The target is an HxlR-type helix-turn-helix domain protein from Microbacteriaceae. The site spans helices and neighbouring strands and loops, and the binder is an antibody Fv.

Target sequence: MTALPAETNFTLDPDADALCREPSSRALVRDVFSLTSDKWSMSVIRALAAGPVRFTHLMADIPGISHRMLTRTLRALERDGLVSRTSYPESPPRVEYELTTLGTTLSEPVRAFIDWTQRHRAEIEESRARFDG

Starting Fv: VH: DVQLQESGPSLVKPSQTLSLTCSVTGDSVSYGRWSWIRKFPGNRLEYMGYVSTQGDTIYNPSLKSRISITRDTSKNQYYLDLNSVTTEDTATYYCANGGFEYWGQGTLVTVSA VL: DIVLTQSPATLSVTPGNSVSLSCRASQSTFGALHWYQQKSHESPRLLIKFETSLMSGIPSRFSGSGSGTDFTLSINSVETEDFGMYFCQQVFGFPFTFGGGTKLEIK

Computed backbone of the complex, before any changes:
């Protein structure tokens, strides 16, 4: 078995080394990590933070999102088990979306990344300025 | 037109279980998140936990295994049980929906020998 | 737990003047910050969700702003019905947490 180095882009501690050695695990880590940089996914997660919301109210709560983009984002989040969809037997049917228990736990890694970036903002900006000349 | 109303005892002895009921009208407890929050003397608010549409519960770790939130969809009510109370559990208890748009009026529960 | 620190603890104001109430988070809230008003013997009333979104029925003299960990509730031209307690709440990280409150009182 060829040992792969722990990839700093996908793991931030040595206990995650097993994830880096399996191709399907590496892909999953990459996919979930890229979720944190996806504008629409994180906007939906934020809008659902307090409880279930109807589709049309989600659109109102996420400025600039189109119907098509919200639909795609919700389907992707549902596929990943982060959001659940409930259809109520009404006329017309009422559909609501809600964070799953798994979805609520995603706030911790997202906050850690945001906090790190904010704490080091001046240093990063200074380095970029020196590099760009 | 959603309304929530807490009910239950106003006085509980230490080591007993505090049990409260939230009665909901204008919406169904079968859907959404249904929360309990408490306010201690001195204006400190604490989020206690919720029961979700799927029946899952999430509890504040500060309450450890003392808390249980359940619901009865046939009565359109949900409940708080807090075991092994001490005087530090004296607070005004509120029920609220998941969006925090609707709150009950609150019920003061005093834990005293 | 994310600690929310509100300041000042008490703010005295003459009706007609404008005020700003501060809420500072110990960690990022990713924009999931709410503001509440609570008057004596009443339950909390949600004023603003997600830093800036004013709830239906709340007067436009209320507004929210913030960046990262520093958040502000502003009340332009305070009216007598505005006096009471104001709380911030974060709903991004579980457990959800509240600030200690700011009492707005008549000067």
């Amino acid at each position: 078995m060829t040992a792969l180095p722990a990839e700093t882009n996908f793991t931030l501690d040595p206990d995650a080394d097993a994830l880096c050695r399996e191709p399907s695990s590496r892909a999953l880590v990459r996919d979930v990590f890229s979720l944190t940089s996806d504008k629409w996914s994180m906007s939906v997660i934020r809008a659902l933070a307090a409880g279930p919301v109807r589709f049309t109210h989600l659109m109102a709560d996420i400025p600039g999102i189109s119907h098509r983009m919200l639909t795609r984002t919700l389907r992707a989040l549902e596929r990943d088990g982060l959001v659940s969809r409930t259809s109520y037997p009404e006329s017309p049917p009422r559909v609501e979306y809600e964070l799953t228990t798994l979805g609520t736990t995603l706030s911790e890694p997202v906050r850690a990344f945001i906090d790190w970036t904010q704490r080091h903002r001046a240093e990063i900006e200074e380095s970029r300025a020196r590099f760009d000349g | 037109d959603v309304q929530l109303q807490e009910s239950g005892p106003s006085l509980v002895k230490p080591s007993q279980t505090l049990s409260l009921t939230c009665s909901v009208t204008g919406d169904s407890v079968s859907y959404g998140r249904w929360s309990w929050i408490r306010k201690f003397p001195g204006n400190r608010l604490e989020y206690m936990g919720y029961v979700s549409t799927q029946g899952d519960t999430i509890y504040n770790p500060s309450l450890k295994s003392r808390i249980s939130i359940t619901r009865d969809t046939s009565k359109n009510q949900y409940y708080l049980d807090l075991n092994s109370v001490t005087t530090e559990d004296t607070a005004t208890y509120y029920c609220a929906n998941g969006g925090f748009e609707y709150w009950g009026q609150g019920t003061l529960v005093t834990v005293s020998a | 737990d994310i600690v929310l620190t509100q300041s000042p603890a008490t703010l005295s104001v003459t009706p007609g003047n404008s005020v700003s109430l501060s809420c500072r988070a110990s960690q990022s809230t990713f924009g999931a910050l709410h503001w509440y008003q609570q008057k004596s013997h009443e339950s909390p009333r949600l004023l603003i969700k997600f830093e800036t979104s004013l709830m239906s029925g709340i007067p436009s003299r209320f507004s929210g702003s913030g960046s990262g960990t520093d958040f502000t509730l502003s009340i332009n031209s305070v009216e007598t019905e505005d006096f009471g307690m104001y709380f911030c709440q974060q709903v991004f990280g579980f457990p959800f947490t509240f600030g200690g409150g700011t009492k707005l009182e008549i000067k």

The site's helical part includes Met42, Ile45 to Ala49 and residues from Thr101 to Ile114. Loops supply Ala50 to Pro52 and Glu90, and strands supply Tyr88, Arg94 and Glu98, among others.

Binder residues are prefixed H: (heavy) or L: (light) and numbered sequentially along each chain; target residues have no prefix. Each variant is made from the best design so far, the parent. All structures and binding outcomes here are computed, and none has been measured.

## Variant 1: four loops

If H:Tyr31→Thr, H:Thr53→His, L:Ser28→Asn and L:Phe92→Thr are made, predicted binding is poorer. Neither this variant nor the starting design can be placed reliably on the target, so contacts offer no explanation. The start remains the parent.

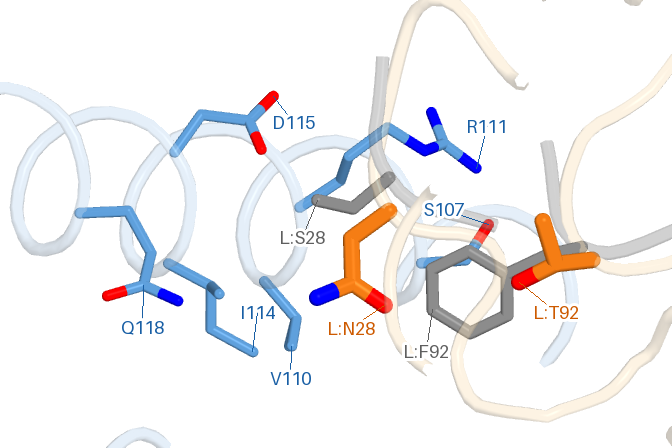
L:Ser28→Asn and L:Phe92→Thr near Ser107, Arg111 and Ile114, with old side chains gray, new ones orange and target residues blue. Throughout, dashed lines are the polar contacts of just the one model drawn; the description keeps to bonds found in a majority of the models.

## Variant 2: CDR-H1

The predicted affinity of the H:Tyr31→Arg variant comes out ahead of the parent's. A credible pose now appears, in which the arginine lies against Tyr88 and forms a salt bridge with Glu90. That pairing plausibly anchors the loop despite the like charge of nearby Arg94. H:Arg31 is carried forward.

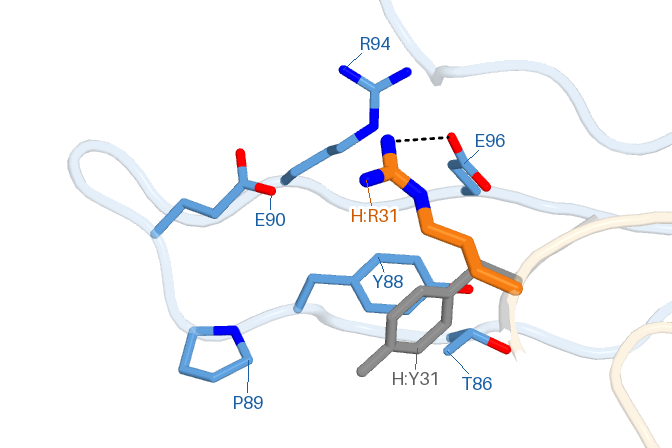
H:Tyr31→Arg with Tyr88, Glu90 and Arg94.

## Variant 3: CDR-H3

Carrying H:Gly99→Met, the Fv is expected to bind much as the parent does. Glycine only grazes Ala50, whereas methionine rests on Ala50, Gly51 and Val53, and the backbone of L:Gly31 gains a hydrogen bond to Arg46. The added contact brings no evident benefit, and the parent stays.

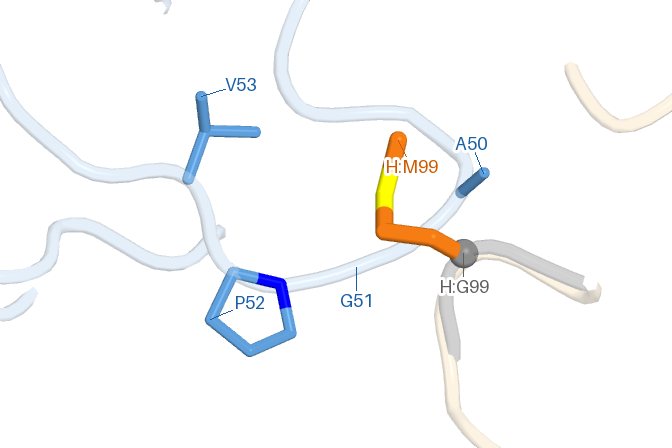
H:Gly99→Met with Ala50, Gly51 and Val53.

## Variant 4: CDR-H3 and CDR-L1

The variant with H:Gly99→Ile and L:His34→Phe is predicted to be a stronger binder than its parent. Both old residues just brush Ala50; now isoleucine sits against Gly51 and phenylalanine against Ala50. Nonpolar side chains may suit these small, exposed residues, though neither mutation is tested alone. Both are kept.

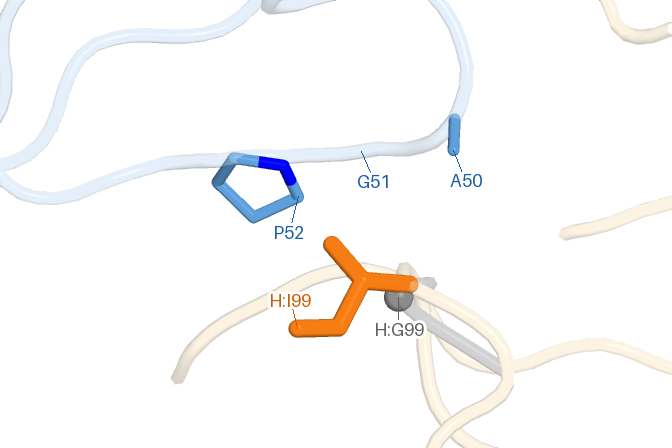
H:Gly99→Ile with Ala50, Gly51 and Pro52.

## Variant 5: CDR-L1 and CDR-L3

Next to the parent, the variant with L:Phe30→Trp and L:Phe92→Met binds worse in the model. Tryptophan keeps the old contacts with Met42, Arg46 and Ile114, adding Val110 and a backbone hydrogen bond to Arg46. Methionine retains the backbone hydrogen bond to Ser107 but loses the ring's packing against Ser107 and Val110. That loss may outweigh the additions, and both mutations are dropped.

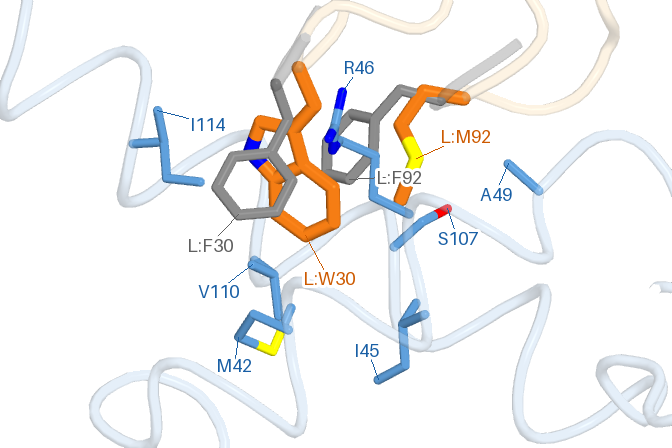
L:Phe30→Trp and L:Phe92→Met with Met42, Arg46, Ser107, Val110 and Ile114.

## Variant 6: CDR-H1, CDR-H2 and CDR-L3

If H:Gly32→Val, H:Arg33→Asn, H:Ser52→Tyr and L:Phe94→Thr are made, binding is likely to be poorer. H:Arg33 hydrogen-bonds to the backbone of Ala49 and Ala50, lies on Gly51 and forms a salt bridge with Glu98; the shorter, neutral asparagine manages only a hydrogen bond to Glu98. Tyrosine covers Glu98 to Thr101 and Thr104, where serine hardly reached Glu98. Valine stays as peripheral as glycine, and threonine loses a faint contact with Ser107. Losing the arginine is a plausible but unisolated cause. The parent stays.

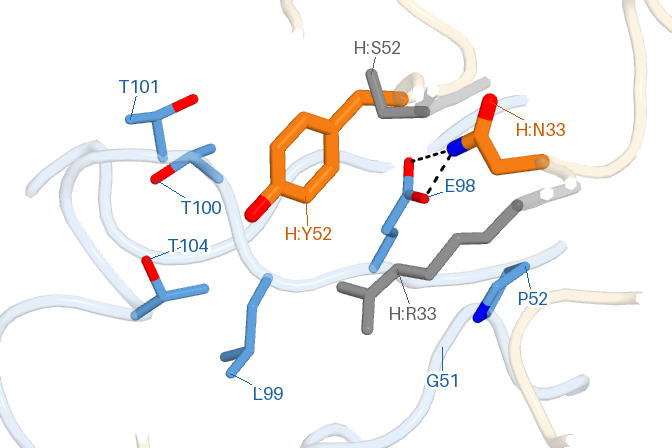
H:Arg33→Asn and H:Ser52→Tyr with Gly51, Glu98, Thr101 and Thr104.

## Variant 7: CDR-L3

The computed affinity of the L:Phe92→Trp variant comes out even with the parent's. The larger ring keeps Ser107 and Val110, reaches Met42, Ile45 and Arg111, and adds a hydrogen bond to the Ser107 backbone. There appears to be room for it, but it is not adopted here.

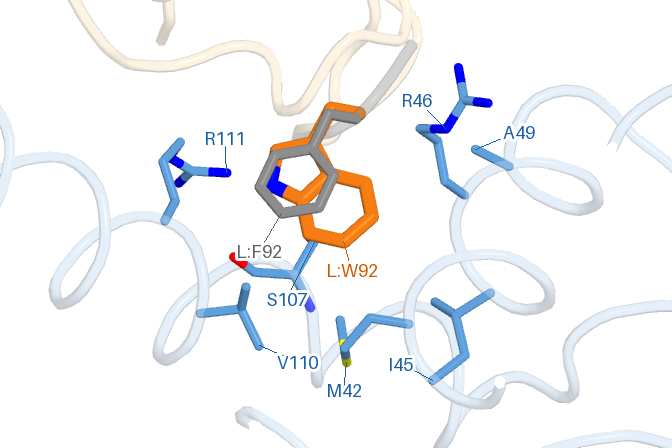
L:Phe92→Trp with Met42, Ile45, Ser107, Val110 and Arg111.

## Variant 8: CDR-H3

Carrying H:Ile99→Met, the Fv is predicted to bind about as well as the parent, which stays. Methionine adds Ala50 to isoleucine's contact with Gly51. Together with variant 3, this suggests that position 99 is tolerant and that L:Phe34 may matter more in variant 4.

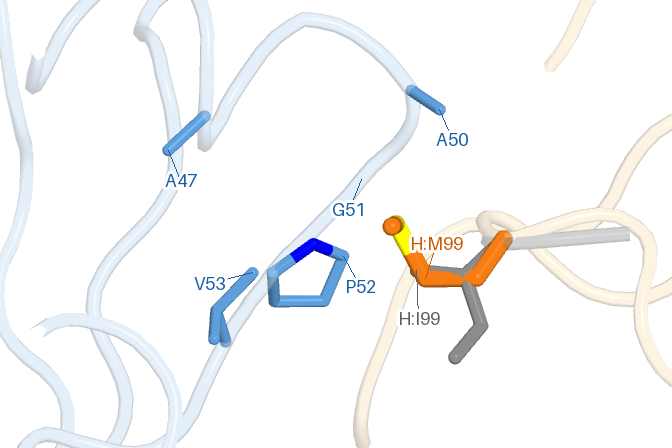
H:Ile99→Met with Ala50 and Gly51.

## Variant 9: CDR-H3, CDR-L1 and CDR-L3

The variant combining H:Ile99→Met, L:Phe30→Asn, L:Gly31→Thr and L:Phe92→Trp is modelled as a stronger binder than its parent. Threonine hydrogen-bonds to Arg46, which glycine scarcely touched. Asparagine gives up phenylalanine's packing on Met42, Arg46 and Ile114, while tryptophan spreads onto Met42, Ile45, Arg46 and Arg111. Methionine again adds Ala50, and L:Gln27 stops packing against Arg111.

Methionine and tryptophan each make little difference alone, so the gain probably involves the CDR-L1 mutations or the combination. Tryptophan may take over surface that L:Phe30 vacates, while threonine gives Arg46 a polar partner. All four are carried forward.

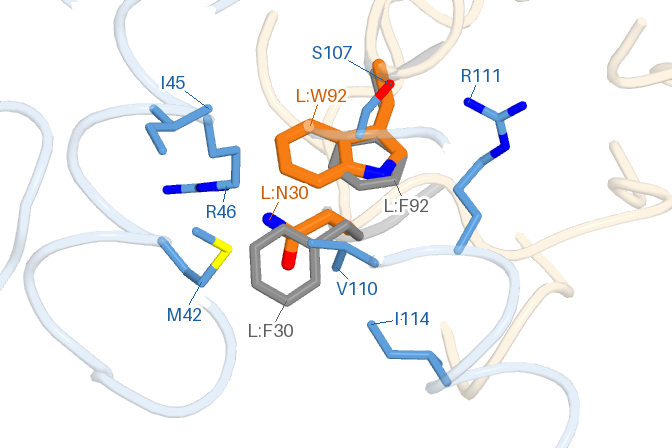
L:Phe92→Trp and L:Phe30→Asn with Met42, Ile45, Arg46, Ser107 and Ile114.

## Variant 10: four loops

Next to the parent, the variant with H:Ser52→Leu, H:Gly98→Asp, L:Ser28→Leu and L:Val91→Leu is predicted to bind worse. H:Leu52 gains packing on Glu98 and Thr100, and L:Leu91 extends from Ala50 to Ala49. L:Leu28 keeps Ile114 but loses a backbone hydrogen bond to Asp115. Aspartate meets Pro52, where glycine only skimmed Ala50 and Gly51. An unpaired charge beside this nonpolar loop could be costly, but the contacts identify no single cause. None is kept.

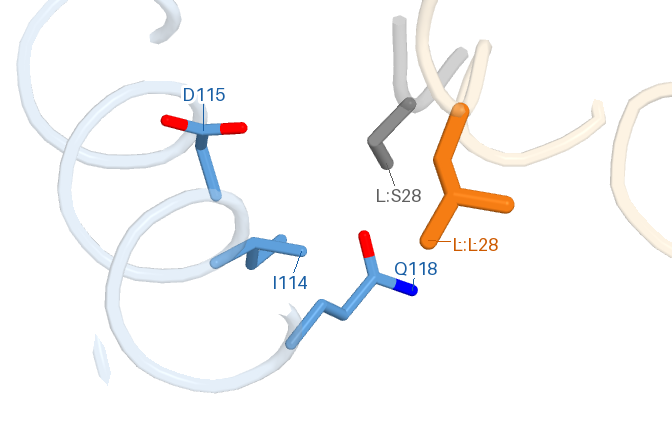
L:Ser28→Leu with Ile114, Asp115 and Gln118.

## Variant 11: CDR-H2

If H:Tyr50→Phe is made, binding is likely to be comparable. Removing the hydroxyl ends a marginal contact with Thr104 that apparently contributes little. The parent stays.

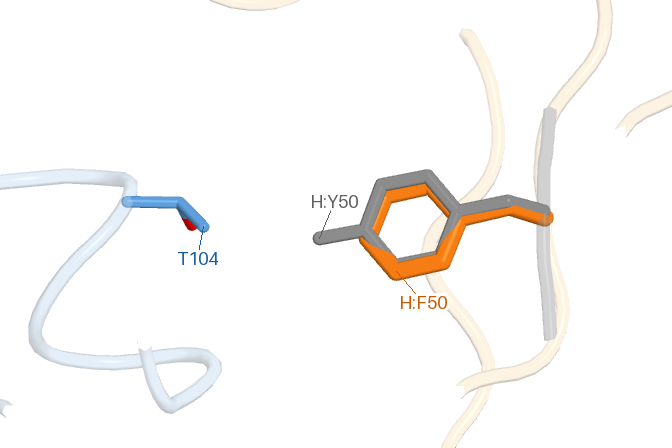
H:Tyr50→Phe with Thr104.

## Variant 12: CDR-H2

The predicted affinity of the H:Ile58→Gln variant is about level with the parent's. Glutamine preserves the packing on Thr101 and adds a hydrogen bond to Thr104, which may merely replace one with water. Isoleucine is retained.

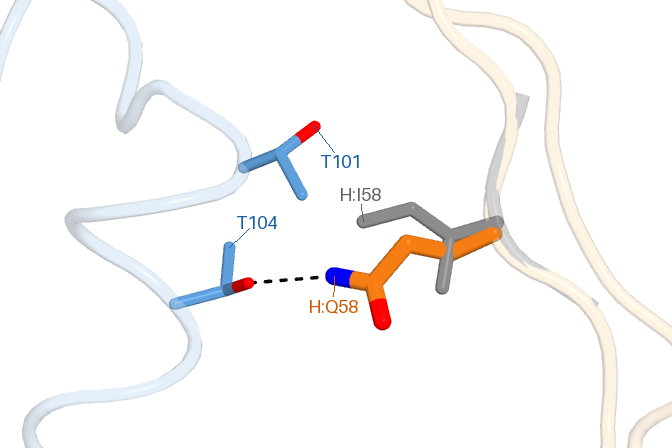
H:Ile58→Gln with Thr101 and Thr104.

## Variant 13: CDR-L1

Carrying L:Ser28→Asn, the Fv is predicted to be a stronger binder than the parent. Asparagine still lies against Ile114 but lacks serine's backbone hydrogen bond to Asp115. L:Gln27 packs on Arg111 again, while L:Trp92 leaves Val110. The loop may be settling differently, though the contacts do not clearly explain the gain. This mutation, also part of variant 1, is now tested alone and kept.

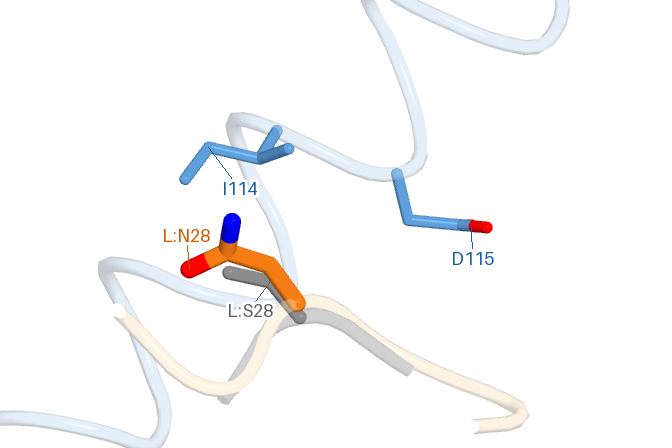
L:Ser28→Asn with Ile114 and Asp115.

## Variant 14: CDR-H1, CDR-L1 and CDR-L3

The variant with H:Gly32→Asn, L:Thr31→Arg, L:Ala32→Lys and L:Phe96→Asn is predicted to be a far weaker binder than its parent, and no reliable pose remains. In the parent, L:Thr31 hydrogen-bonds to Arg46, while H:Gly32, L:Ala32 and L:Phe96 lightly touch Pro52, Arg46 and Ala49, respectively. Long cationic side chains beside Arg46 could repel and crowd it, although the other mutations may contribute. All are discarded.

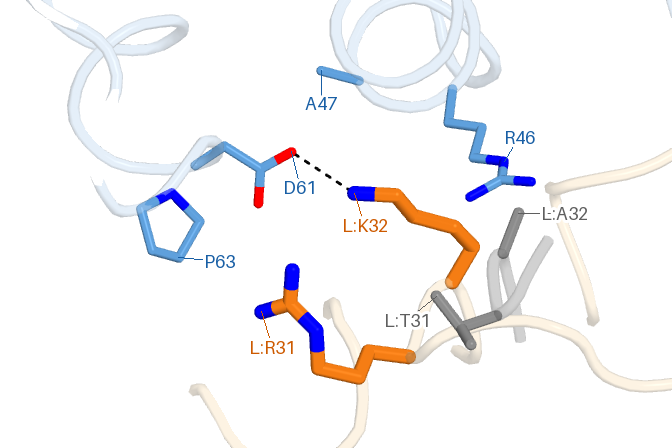
L:Ala32→Lys and L:Thr31→Arg with Arg46, Ala47, Asp61 and Pro63.

## The resulting design

Variant 13 is the best overall, with predicted binding far better than the start's and a moderately confident interface. It carries H:Tyr31→Arg, H:Gly99→Met, L:Ser28→Asn, L:Phe30→Asn, L:Gly31→Thr, L:His34→Phe and L:Phe92→Trp.

Final Fv: VH: DVQLQESGPSLVKPSQTLSLTCSVTGDSVSRGRWSWIRKFPGNRLEYMGYVSTQGDTIYNPSLKSRISITRDTSKNQYYLDLNSVTTEDTATYYCANGMFEYWGQGTLVTVSA VL: DIVLTQSPATLSVTPGNSVSLSCRASQNTNTALFWYQQKSHESPRLLIKFETSLMSGIPSRFSGSGSGTDFTLSINSVETEDFGMYFCQQVWGFPFTFGGGTKLEIK

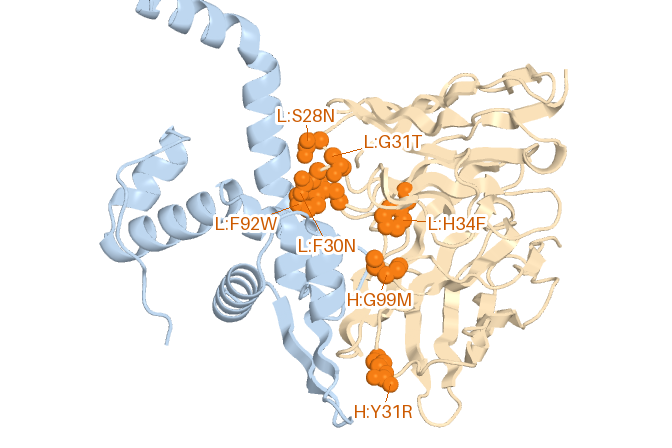
The final complex, with the target pale blue, the binder pale orange and side chains that differ from the start as orange spheres.

## What this target wants

On the heavy chain, the predictions favor arginine at H:31, against Tyr88 and paired with Glu90, and keeping H:Arg33 to reach the Ala49 and Ala50 backbone. H:Thr53 and H:Gln54 supply hydrogen bonds to Glu98 and Thr86. Around Ala50 and Gly51 they favor nonpolar cover from L:Phe34, H:Phe100 and either methionine or isoleucine at H:99.

On the helices, they favor a large aromatic at L:92 spanning Met42, Ile45, Ser107 and Arg111, asparagine at L:28 beside Ile114, and neutral polar residues at L:30 and L:31 facing Arg46.

The changes to avoid are inferred from combined mutations: positive charge near Arg46, a nonaromatic residue at L:92, loss of H:Arg33, bulk at H:52 and an acid at H:98. Added contact alone, as at H:58 and H:99, need not improve predicted binding.